The target is an HNH nuclease domain-containing protein.

Target sequence: MAKSRRAKACDISQAVKAKVWERDQHRCIFCGSAVNVMPNAHVVPASDGGMGIEENIITACTRLAENDCHFRFDNGTKEERAAMYAQARAHLKQFYPNLENIEVRYKKYRF

Starting antibody Fv, with heavy (HC) and light (LC) chains each numbered sequentially: VH: QVQLKQSGPGLVQPGGSLSITCTVSGFSLTEYNIHWVRQSPGKGLEWLGVIYFFGYKNYNTPFTSRLSINKDNSKSQVFFKMNSLQSNDTAIYYCARFDFFPPFPTDYWGQGTLVTVSA VL: DIQMTQSPVILSVSPGERVSFSCRASQSIRRFLHWYQQRTNGSPRLLIKYASELESGIPSRFSGSGSGTDFTLSINSVESEDIADYYCQQFLTYKLTFGAGTKLELK

A model of the two together, with the target as the first chain:
């Protein structure tokens, strides 16, 4: 079945995963682990329309890792999520200096 | 300039407790992880644990029952506490900031705190 | 845990000689290895990053090579200021481990 346009925009292509992987040096940006990590964490969540573009995707360790930073980033305490979001934005800004001008949310209607 | 400054040396009796304060400057504890490493004649350099910028902690397995690392971001302080010290815990204890990521991976170490456990 | 084995324990050389320090990991750590220098009464000082990248401010006589399990630090012409202990450290995971070190001394 074909996905909706929103769902497709929020999916992460293999090309984006590859670029994010090399950008992040094969490591979780939060804890530094190089094992049990994936380049598939949305900074603006897909549930909020966060697109699968490199400016919105980071590498984080998975639930197979002791820290499970991807899970904490999505589901941690308010304080943890705020700190991790700020770090993710700072990380991305090193690579995309105009990050604030880049639309990362899917918009159904464009003018 | 990044600095990590540790509280002074300690003399601890067997079974006693150790507390070290690591005060950082030139960066925010909300942005960087702080690691603890000790150096002893018996075991050389030994990683003890980390407190992450977001507050989570990992401890090396032998120390999980007696080590506690906490921080106060507003005071730029990290607190290292270890209980039940014995003679083989005599070591120099370091706090450190390890930057493993591009563009400029590097390290910053505290000056070390000599801790002696007297028999 | 990943064990790091350094050899030899002591290197005794004359000034101007080339020396090599060996570090072996108990499993592949790819290139996630740092080399440190520690002088008497000093904290460890980062020399070589990611097995082969020279840290800023470190003299070019230092170099590193290797990947996987076998790593080498080299000084191509030893100077008296190089008297120190040298350590390797793996950082494949958050749980860091260090080699036991190699002492460099001059004759």
């Amino acid at each position: 079945m074909a996905k909706s346009r929103r769902a497709k925009a929020c999916d992460i292509s293999q090309a984006v995963k590859a670029k994010v992987w090399e950008r992040d040096q094969h490591r979780c940006i939060f804890c530094g682990s190089a094992v049990n990590v994936m380049p598939n964490a949305h900074v603006v969540p897909a549930s909020d329309g966060g697109m699968g573009i490199e400016e919105n995707i980071i590498t984080a360790c998975t639930r197979l890792a002791e820290n499970d930073c991807h899970f904490r980033f999505d589901n941690g305490t308010k304080e943890e999520r705020a700190a991790m979001y700020a770090q993710a934005r700072a990380h991305l800004k090193q690579f995309y200096p105009n990050l604030e001008n880049i639309e990362v949310r899917y918009k159904k209607y464009r003018f | 300039q990044v600095q990590l400054k540790q509280s002074g040396p300690g003399l601890v009796q067997p079974g006693g407790s150790l507390s070290i304060t690591c005060t950082v400057s030139g960066f925010s504890l909300t942005e960087y992880n702080i690691h603890w490493v000790r150096q002893s004649p018996g075991k050389g350099l030994e990683w003890l644990g980390v407190i992450y910028f977001f507050g989570y902690k990992n401890y090396n397995t032998p120390f999980t029952s007696r080590l506690s690392i906490n921080k106060d971001n507003s005071k730029s302080q990290v607190f290292f506490k270890m209980n039940s010290l014995q003679s083989n815990d005599t070591a120099i204890y370091y706090c450190a900031r390890f930057d493993f990521f591009p563009p400029f991976p590097t390290d910053y170490w505290g000056q070390g705190t000599l801790v002696t456990v007297s028999a | 845990d990943i064990q790091m084995t350094q050899s030899p324990v002591i290197l005794s050389v004359s000034p101007g000689e080339r020396v090599s320090f060996s570090c072996r990991a108990s499993q592949s750590i790819r290139r996630f290895l740092h080399w440190y220098q520690q002088r008497t009464n000093g904290s460890p000082r980062l020399l070589i990053k990611y097995a082969s990248e020279l840290e800023s401010g470190i003299p070019s006589r230092f170099s590193g090579s290797g990947s996987g399990t076998d790593f080498t630090l080299s000084i191509n012409s030893v100077e008296s200021e190089d008297i120190a202990d040298y350590y390797c450290q793996q950082f494949l995971t958050y749980k860091l481990t260090f080699g036991a070190g190699t002492k460099l001394e001059l004759k």

All structures and effects here come from comparing computed models, and none is measured.

## Mutant 1

What happens when HC F53Y joins LC F32S and L92Q?

The mutant is expected to be a much weaker binder than the starting design, which remains the current lead. No reliable pose emerges. Originally, HC F53 in CDR-H2 rests against target F30, A83, M84 and Q87, while LC F32 and L92 flank target A34 and V35. Each substitution adds polarity beside nonpolar surface, a plausible cost.

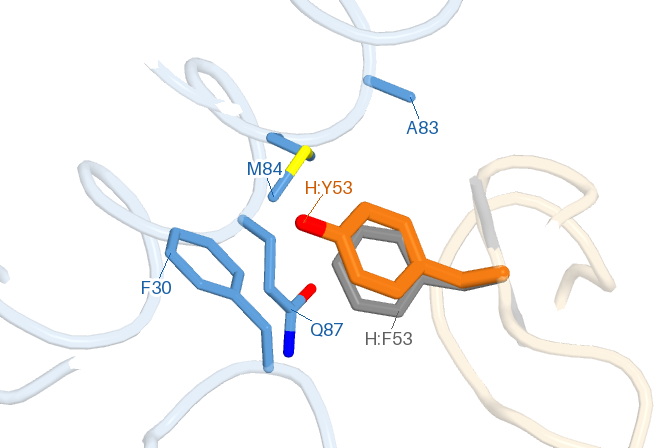
HC F53Y is overlaid on the earlier pose near target F30, A83, M84 and Q87, with the old side chain gray, the new orange and the target blue. These views use one predicted model apiece and draw its polar contacts as dashes; the text follows the consensus of the predictions, so the two can differ.

## Mutant 2

How do HC Y56T and LC R30I fare?

They are predicted to weaken binding. HC Y56 in CDR-H2 lies against target R72 and hydrogen-bonds to it, whereas LC R30 in CDR-L1 only grazes target H26 and A34. The mutant's placement is uncertain, so the cause stays open.

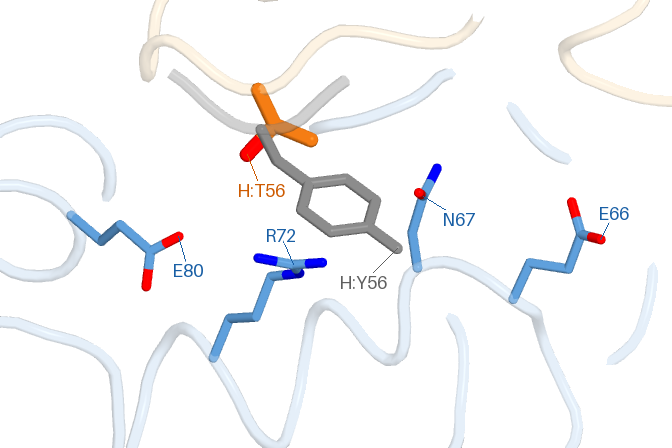
HC Y56T is shown with target E66, N67, R72 and E80.

## Mutant 3

What about HC Y52P, F54L and Y56V with LC R30E?

Binding is predicted to diminish sharply, and the model finds no dependable pose. The HC substitutions strip CDR-H2 of rings that cover target C31, N67, M84 and R72. Losing so much surface at once may be the problem.

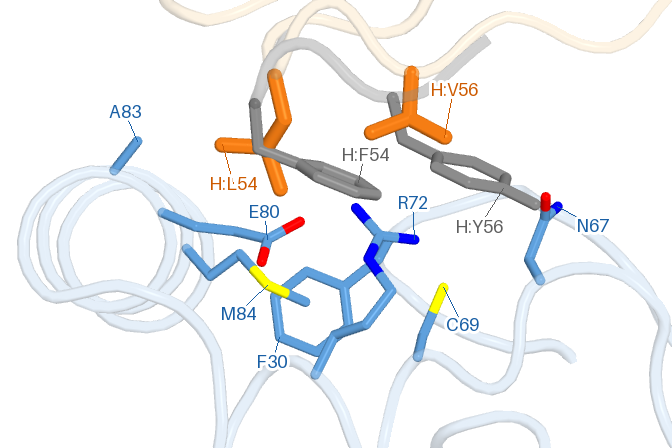
HC F54L and Y56V appear near target N67, R72 and M84.

## Mutant 4

What follows from HC N58T and F100W plus LC L92N?

A far weaker binder is expected, again with an uncertain pose. Threonine may be too short to keep the hydrogen bond from HC N58 to target N67, and asparagine offers target V35 less nonpolar surface than LC L92. HC F100 only skims target R27 to begin with.

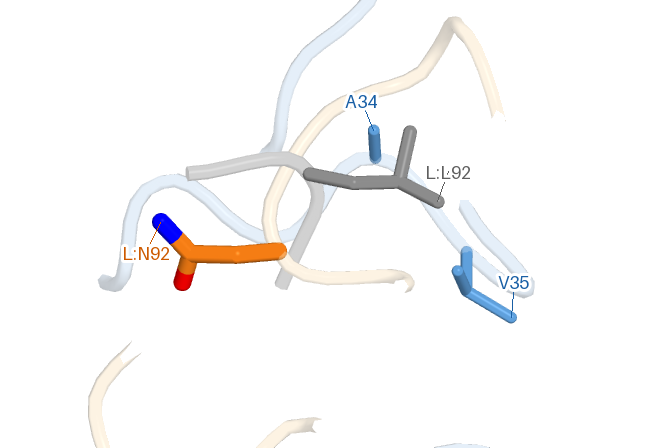
LC L92N is drawn beside target A34 and V35.

## Mutant 5

How does LC R30I do alongside HC Y56D?

The pair is predicted to weaken binding greatly. Mutant 2 shares R30I and suffers less, so aspartate seems less suitable than threonine at HC 56. Target R72 is positive, but nearby target E66 could repel an acid. Without a trustworthy pose, that is conjecture.

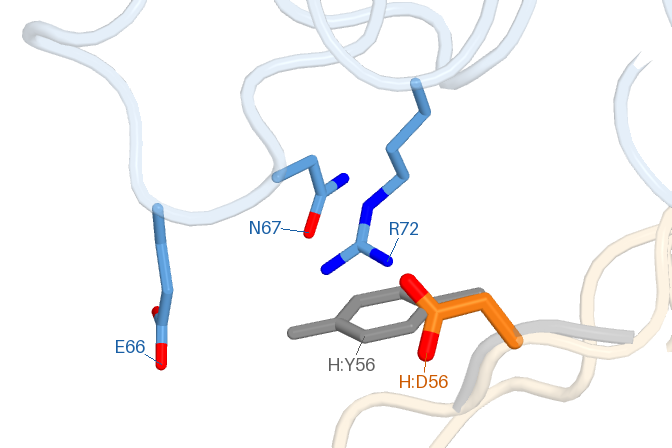
HC Y56D is overlaid on the earlier pose near target E66, N67 and R72.

## Mutant 6

What do HC F101L and LC F91W and L92W do together?

They are predicted to diminish binding severely, leaving no reliable pose. HC F101 in CDR-H3 and LC F91 in CDR-L3 both press on target R27. Shrinking the former while adding adjacent tryptophans to CDR-L3 may spoil the fit around this loop.

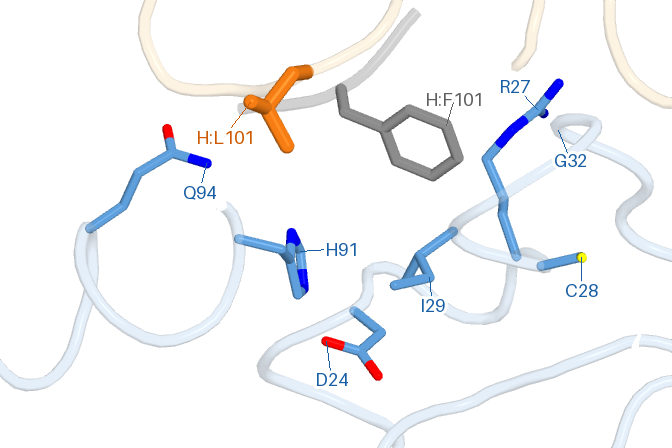
HC F101L is overlaid on the earlier pose near target R27, I29 and G32.

## Mutant 7

What comes of HC P103F with LC F91D, T93S and Y94N?

This mutant is expected to be a much stronger binder and becomes the current lead. LC D91 replaces ring packing on target R27 with a salt bridge, and LC Y50 also engages that arginine. HC F103 reaches helical target Q94 and F95, where proline only brushed Q94. These gains probably outweigh the looser hold of LC S93 and N94 on target V35 and E66, and the lost hydrogen bond from HC Y56 to target R72.

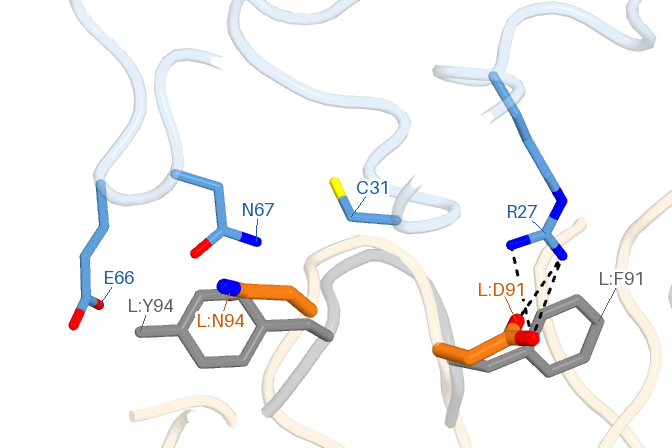
LC Y94N and F91D are shown with target R27, C31, E66 and N67.

## Mutant 8

Where do HC E31L, F53I and Y56H with LC F32H lead?

Binding is predicted to weaken markedly. HC I53 no longer covers target F30 and A83, and LC H32 leaves target R27. HC L31 gains packing around target Q87 but loses a backbone hydrogen bond there, while HC H56 replaces HC N58 in bonding to target N67. The lost aromatic packing is a plausible cause.

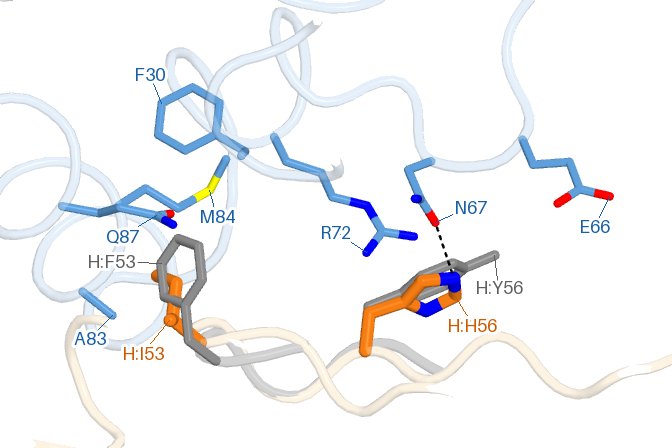
HC F53I and Y56H appear with target F30, N67, R72, M84 and Q87.

## Mutant 9

What is the effect of HC Y56P and P102K?

They are predicted to boost binding, and both pass into the current lead. HC P56 still touches target R72 but releases N67, while HC K102 gives up target Q25 and merely skims Q87. The benefit may be indirect, since moving prolines can reshape loops: HC F54 now meets target C69 and R72, and HC F101 regains packing on target R27.

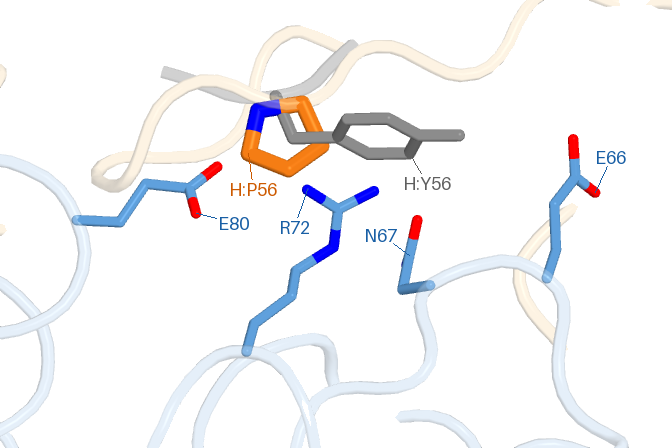
HC Y56P is drawn with target E66, N67, R72 and E80.

## Mutant 10

How do HC E31D and F101W perform with LC F32V?

The mutant is expected to be a far weaker binder, and its pose is unresolved. In the current lead, HC F101 fits along target R27 and I29 through G32, where tryptophan may be too bulky. Valine also removes the LC ring lying against target R27 and A34.

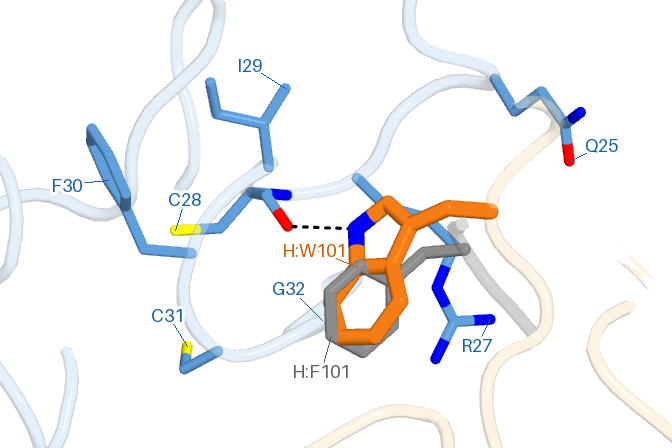
HC F101W is shown along target R27 to G32.

## Mutant 11

What if HC Y52I is paired with LC D91Y?

Binding is predicted to diminish. LC Y91 keeps a backbone hydrogen bond to target R27 but trades the salt bridge for packing. HC I52 only grazes target C31 and N67, which tyrosine held closely. Either loss could contribute.

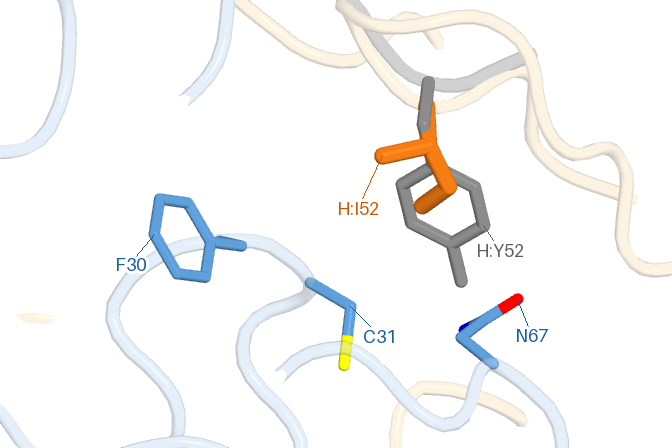
HC Y52I appears beside target F30, C31 and N67.

## Mutant 12

What happens with HC Y52L and LC R30E and L92Y?

The combination is predicted to strengthen binding and becomes the current lead. Unlike isoleucine, HC L52 stays snug against target C31 and N67. It loses tyrosine's hydrogen bond, but HC N58 now bonds to target N67. LC E30 swaps a bond to target A34's backbone for one to H26, and LC Y92 covers target A34 as well as V35. No substitution can be credited alone.

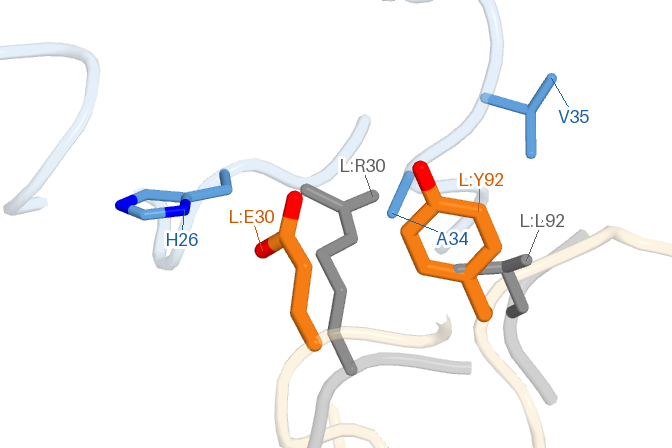
LC L92Y and R30E are shown with target H26, A34 and V35.

## Mutant 13

How does HC F53I combine with LC Y92D?

A much weaker binder is expected. HC I53 retains only target Q87, leaving F30, A83 and M84. LC D92 loses both the backbone hydrogen bond to target A34 and close packing on A34 and V35, a nonpolar patch that probably suits a charge poorly.

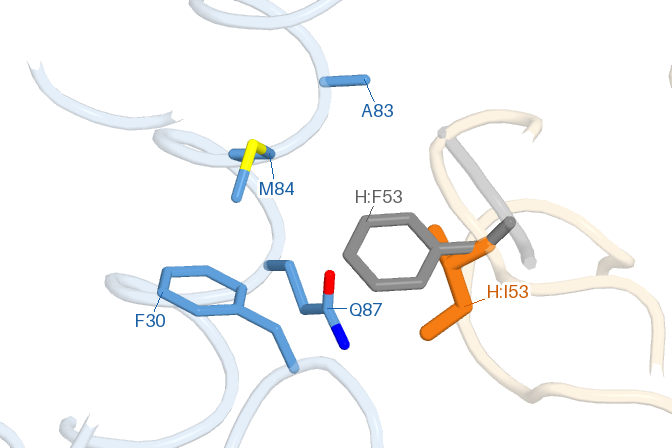
HC F53I is drawn with target F30, A83, M84 and Q87.

## Mutant 14

What about HC P56W with LC Y50T, Y92A and N94I?

Predicted binding is essentially unchanged, so the current lead stays. LC T50 in CDR-L2 drops the hydrogen bonds to target Q25 and R27, and LC A92 keeps only its backbone bond to target A34. New packing by HC W56 on target N67 and LC I94 on target C31 and E66 may compensate.

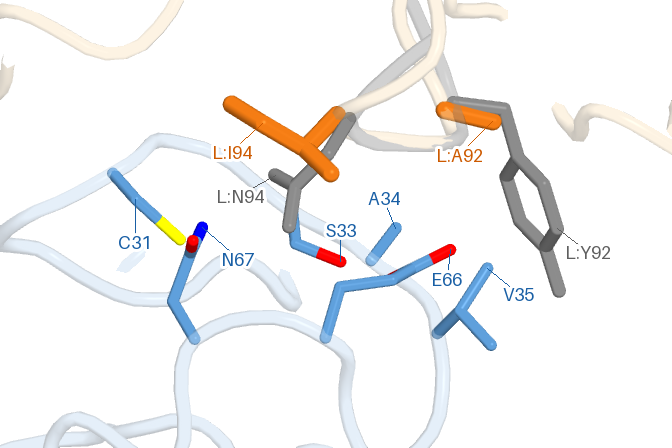
LC Y92A and N94I appear with target C31, A34, V35 and E66.

## Mutant 15

What results from HC F53I and F101Q plus LC Y50E and S93M?

They are predicted to weaken binding substantially. HC Q101 makes no lasting contact with the target loop, and HC I53 again holds only target Q87. LC E50 forms a salt bridge to target R27, apparently too little to offset the missing rings, while LC M93 stays peripheral.

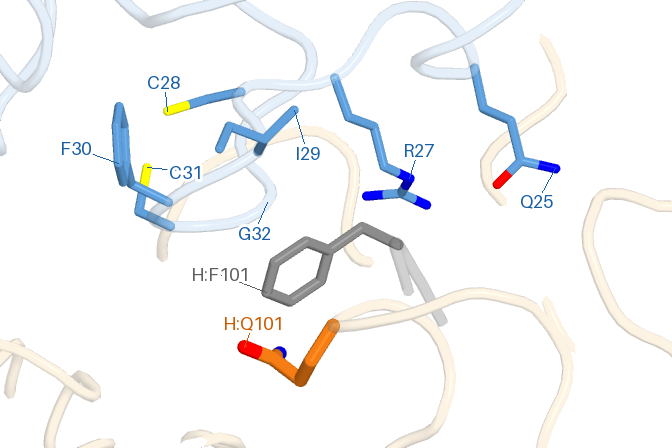
HC F101Q is shown along target R27 to G32.

## Mutant 16

How does HC F53I fare with HC F100Y and LC S93K?

Binding is predicted to diminish steeply. HC Y100 remains marginal, and LC K93 gains packing on target V35. That leaves HC I53, again detached from target F30, A83 and M84, as the likeliest cause.

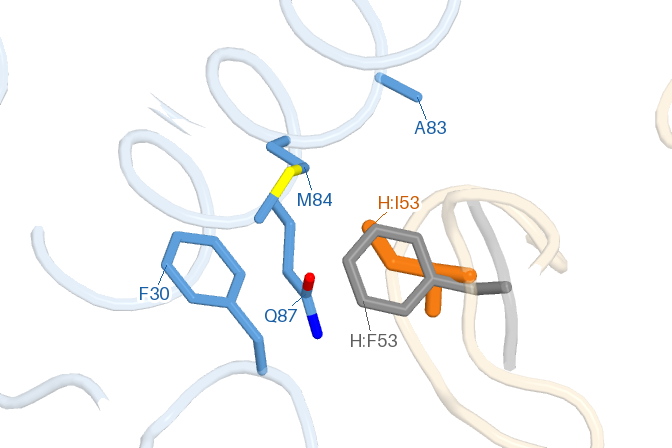
HC F53I sits near target F30, A83, M84 and Q87.

## Mutant 17

What do HC F53Y and N58L do as a pair?

The mutant is expected to be a much weaker binder. HC Y53 keeps target F30 and Q87 but loses A83 and M84, suggesting that its hydroxyl fits poorly against the helix. HC L58 cannot make asparagine's hydrogen bonds to target E66 and N67. HC N33 also loses its bond to target F30's backbone.

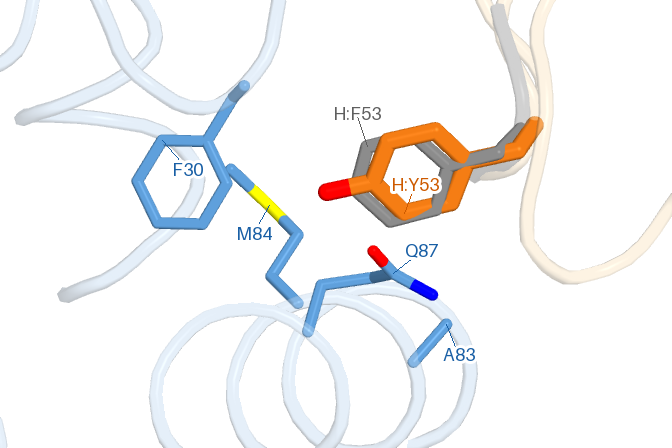
HC F53Y is drawn with target F30, A83, M84 and Q87.

## Mutant 18

What follows from HC F104L and LC F32Y?

They are predicted to weaken binding, although LC Y32 keeps its packing and adds a hydrogen bond to target Q25's backbone. HC F104 only brushes target Q94, yet it may brace CDR-H3: in the mutant, HC F101 and F103 lose target F30 and F95, respectively.

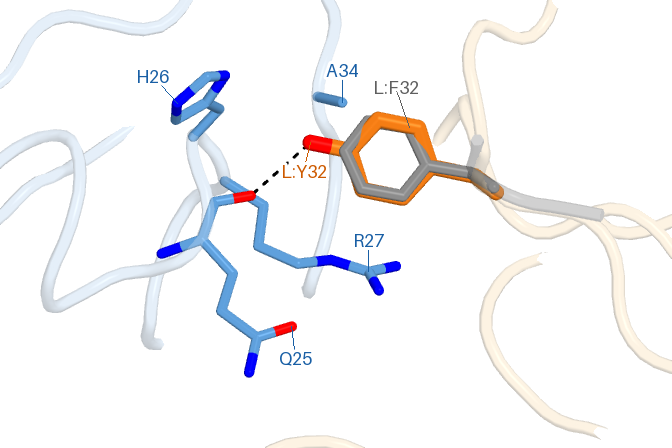
LC F32Y appears with target Q25, H26, R27 and A34.

## The design as a whole

Mutant 12 is the overall best, with a confidently modelled interface and much stronger predicted binding than the start. It carries HC Y52L, Y56P, P102K and P103F, and LC R30E, F91D, L92Y, T93S and Y94N.

Its sequence is: VH: QVQLKQSGPGLVQPGGSLSITCTVSGFSLTEYNIHWVRQSPGKGLEWLGVILFFGPKNYNTPFTSRLSINKDNSKSQVFFKMNSLQSNDTAIYYCARFDFFKFFPTDYWGQGTLVTVSA VL: DIQMTQSPVILSVSPGERVSFSCRASQSIERFLHWYQQRTNGSPRLLIKYASELESGIPSRFSGSGSGTDFTLSINSVESEDIADYYCQQDYSNKLTFGAGTKLELK

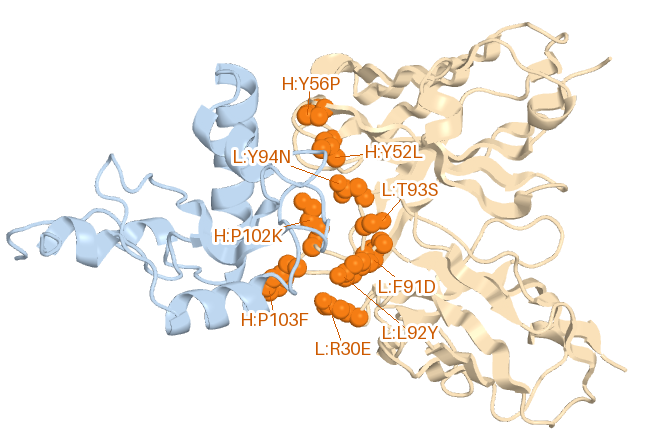
The final complex shows the target in pale blue, the binder in pale orange and the changed side chains as orange spheres.

What does this target want from a binder?

Substitutions always come in groups here, so individual preferences are inferred. The predictions favor phenylalanine at HC 53, between target F30 and the A83–Q87 helix face, and at HC 101, along target R27 to G32. Every mutant altering either has far weaker predicted binding. They also favor an acid at LC 91 and phenylalanine at LC 32 against target R27, and a ring at HC 103 for target Q94 and F95.

Around this core, the models favor leucine at HC 52 for target C31 and N67, asparagine at HC 58 for hydrogen bonds to target E66 and N67, and tyrosine at LC 92 over target A34 and V35. HC 56 seems more permissive, accepting proline or tryptophan in the right company. The predictions argue against small polar or acidic side chains at LC 92, and against giving up core aromatic packing for new contacts at the edge.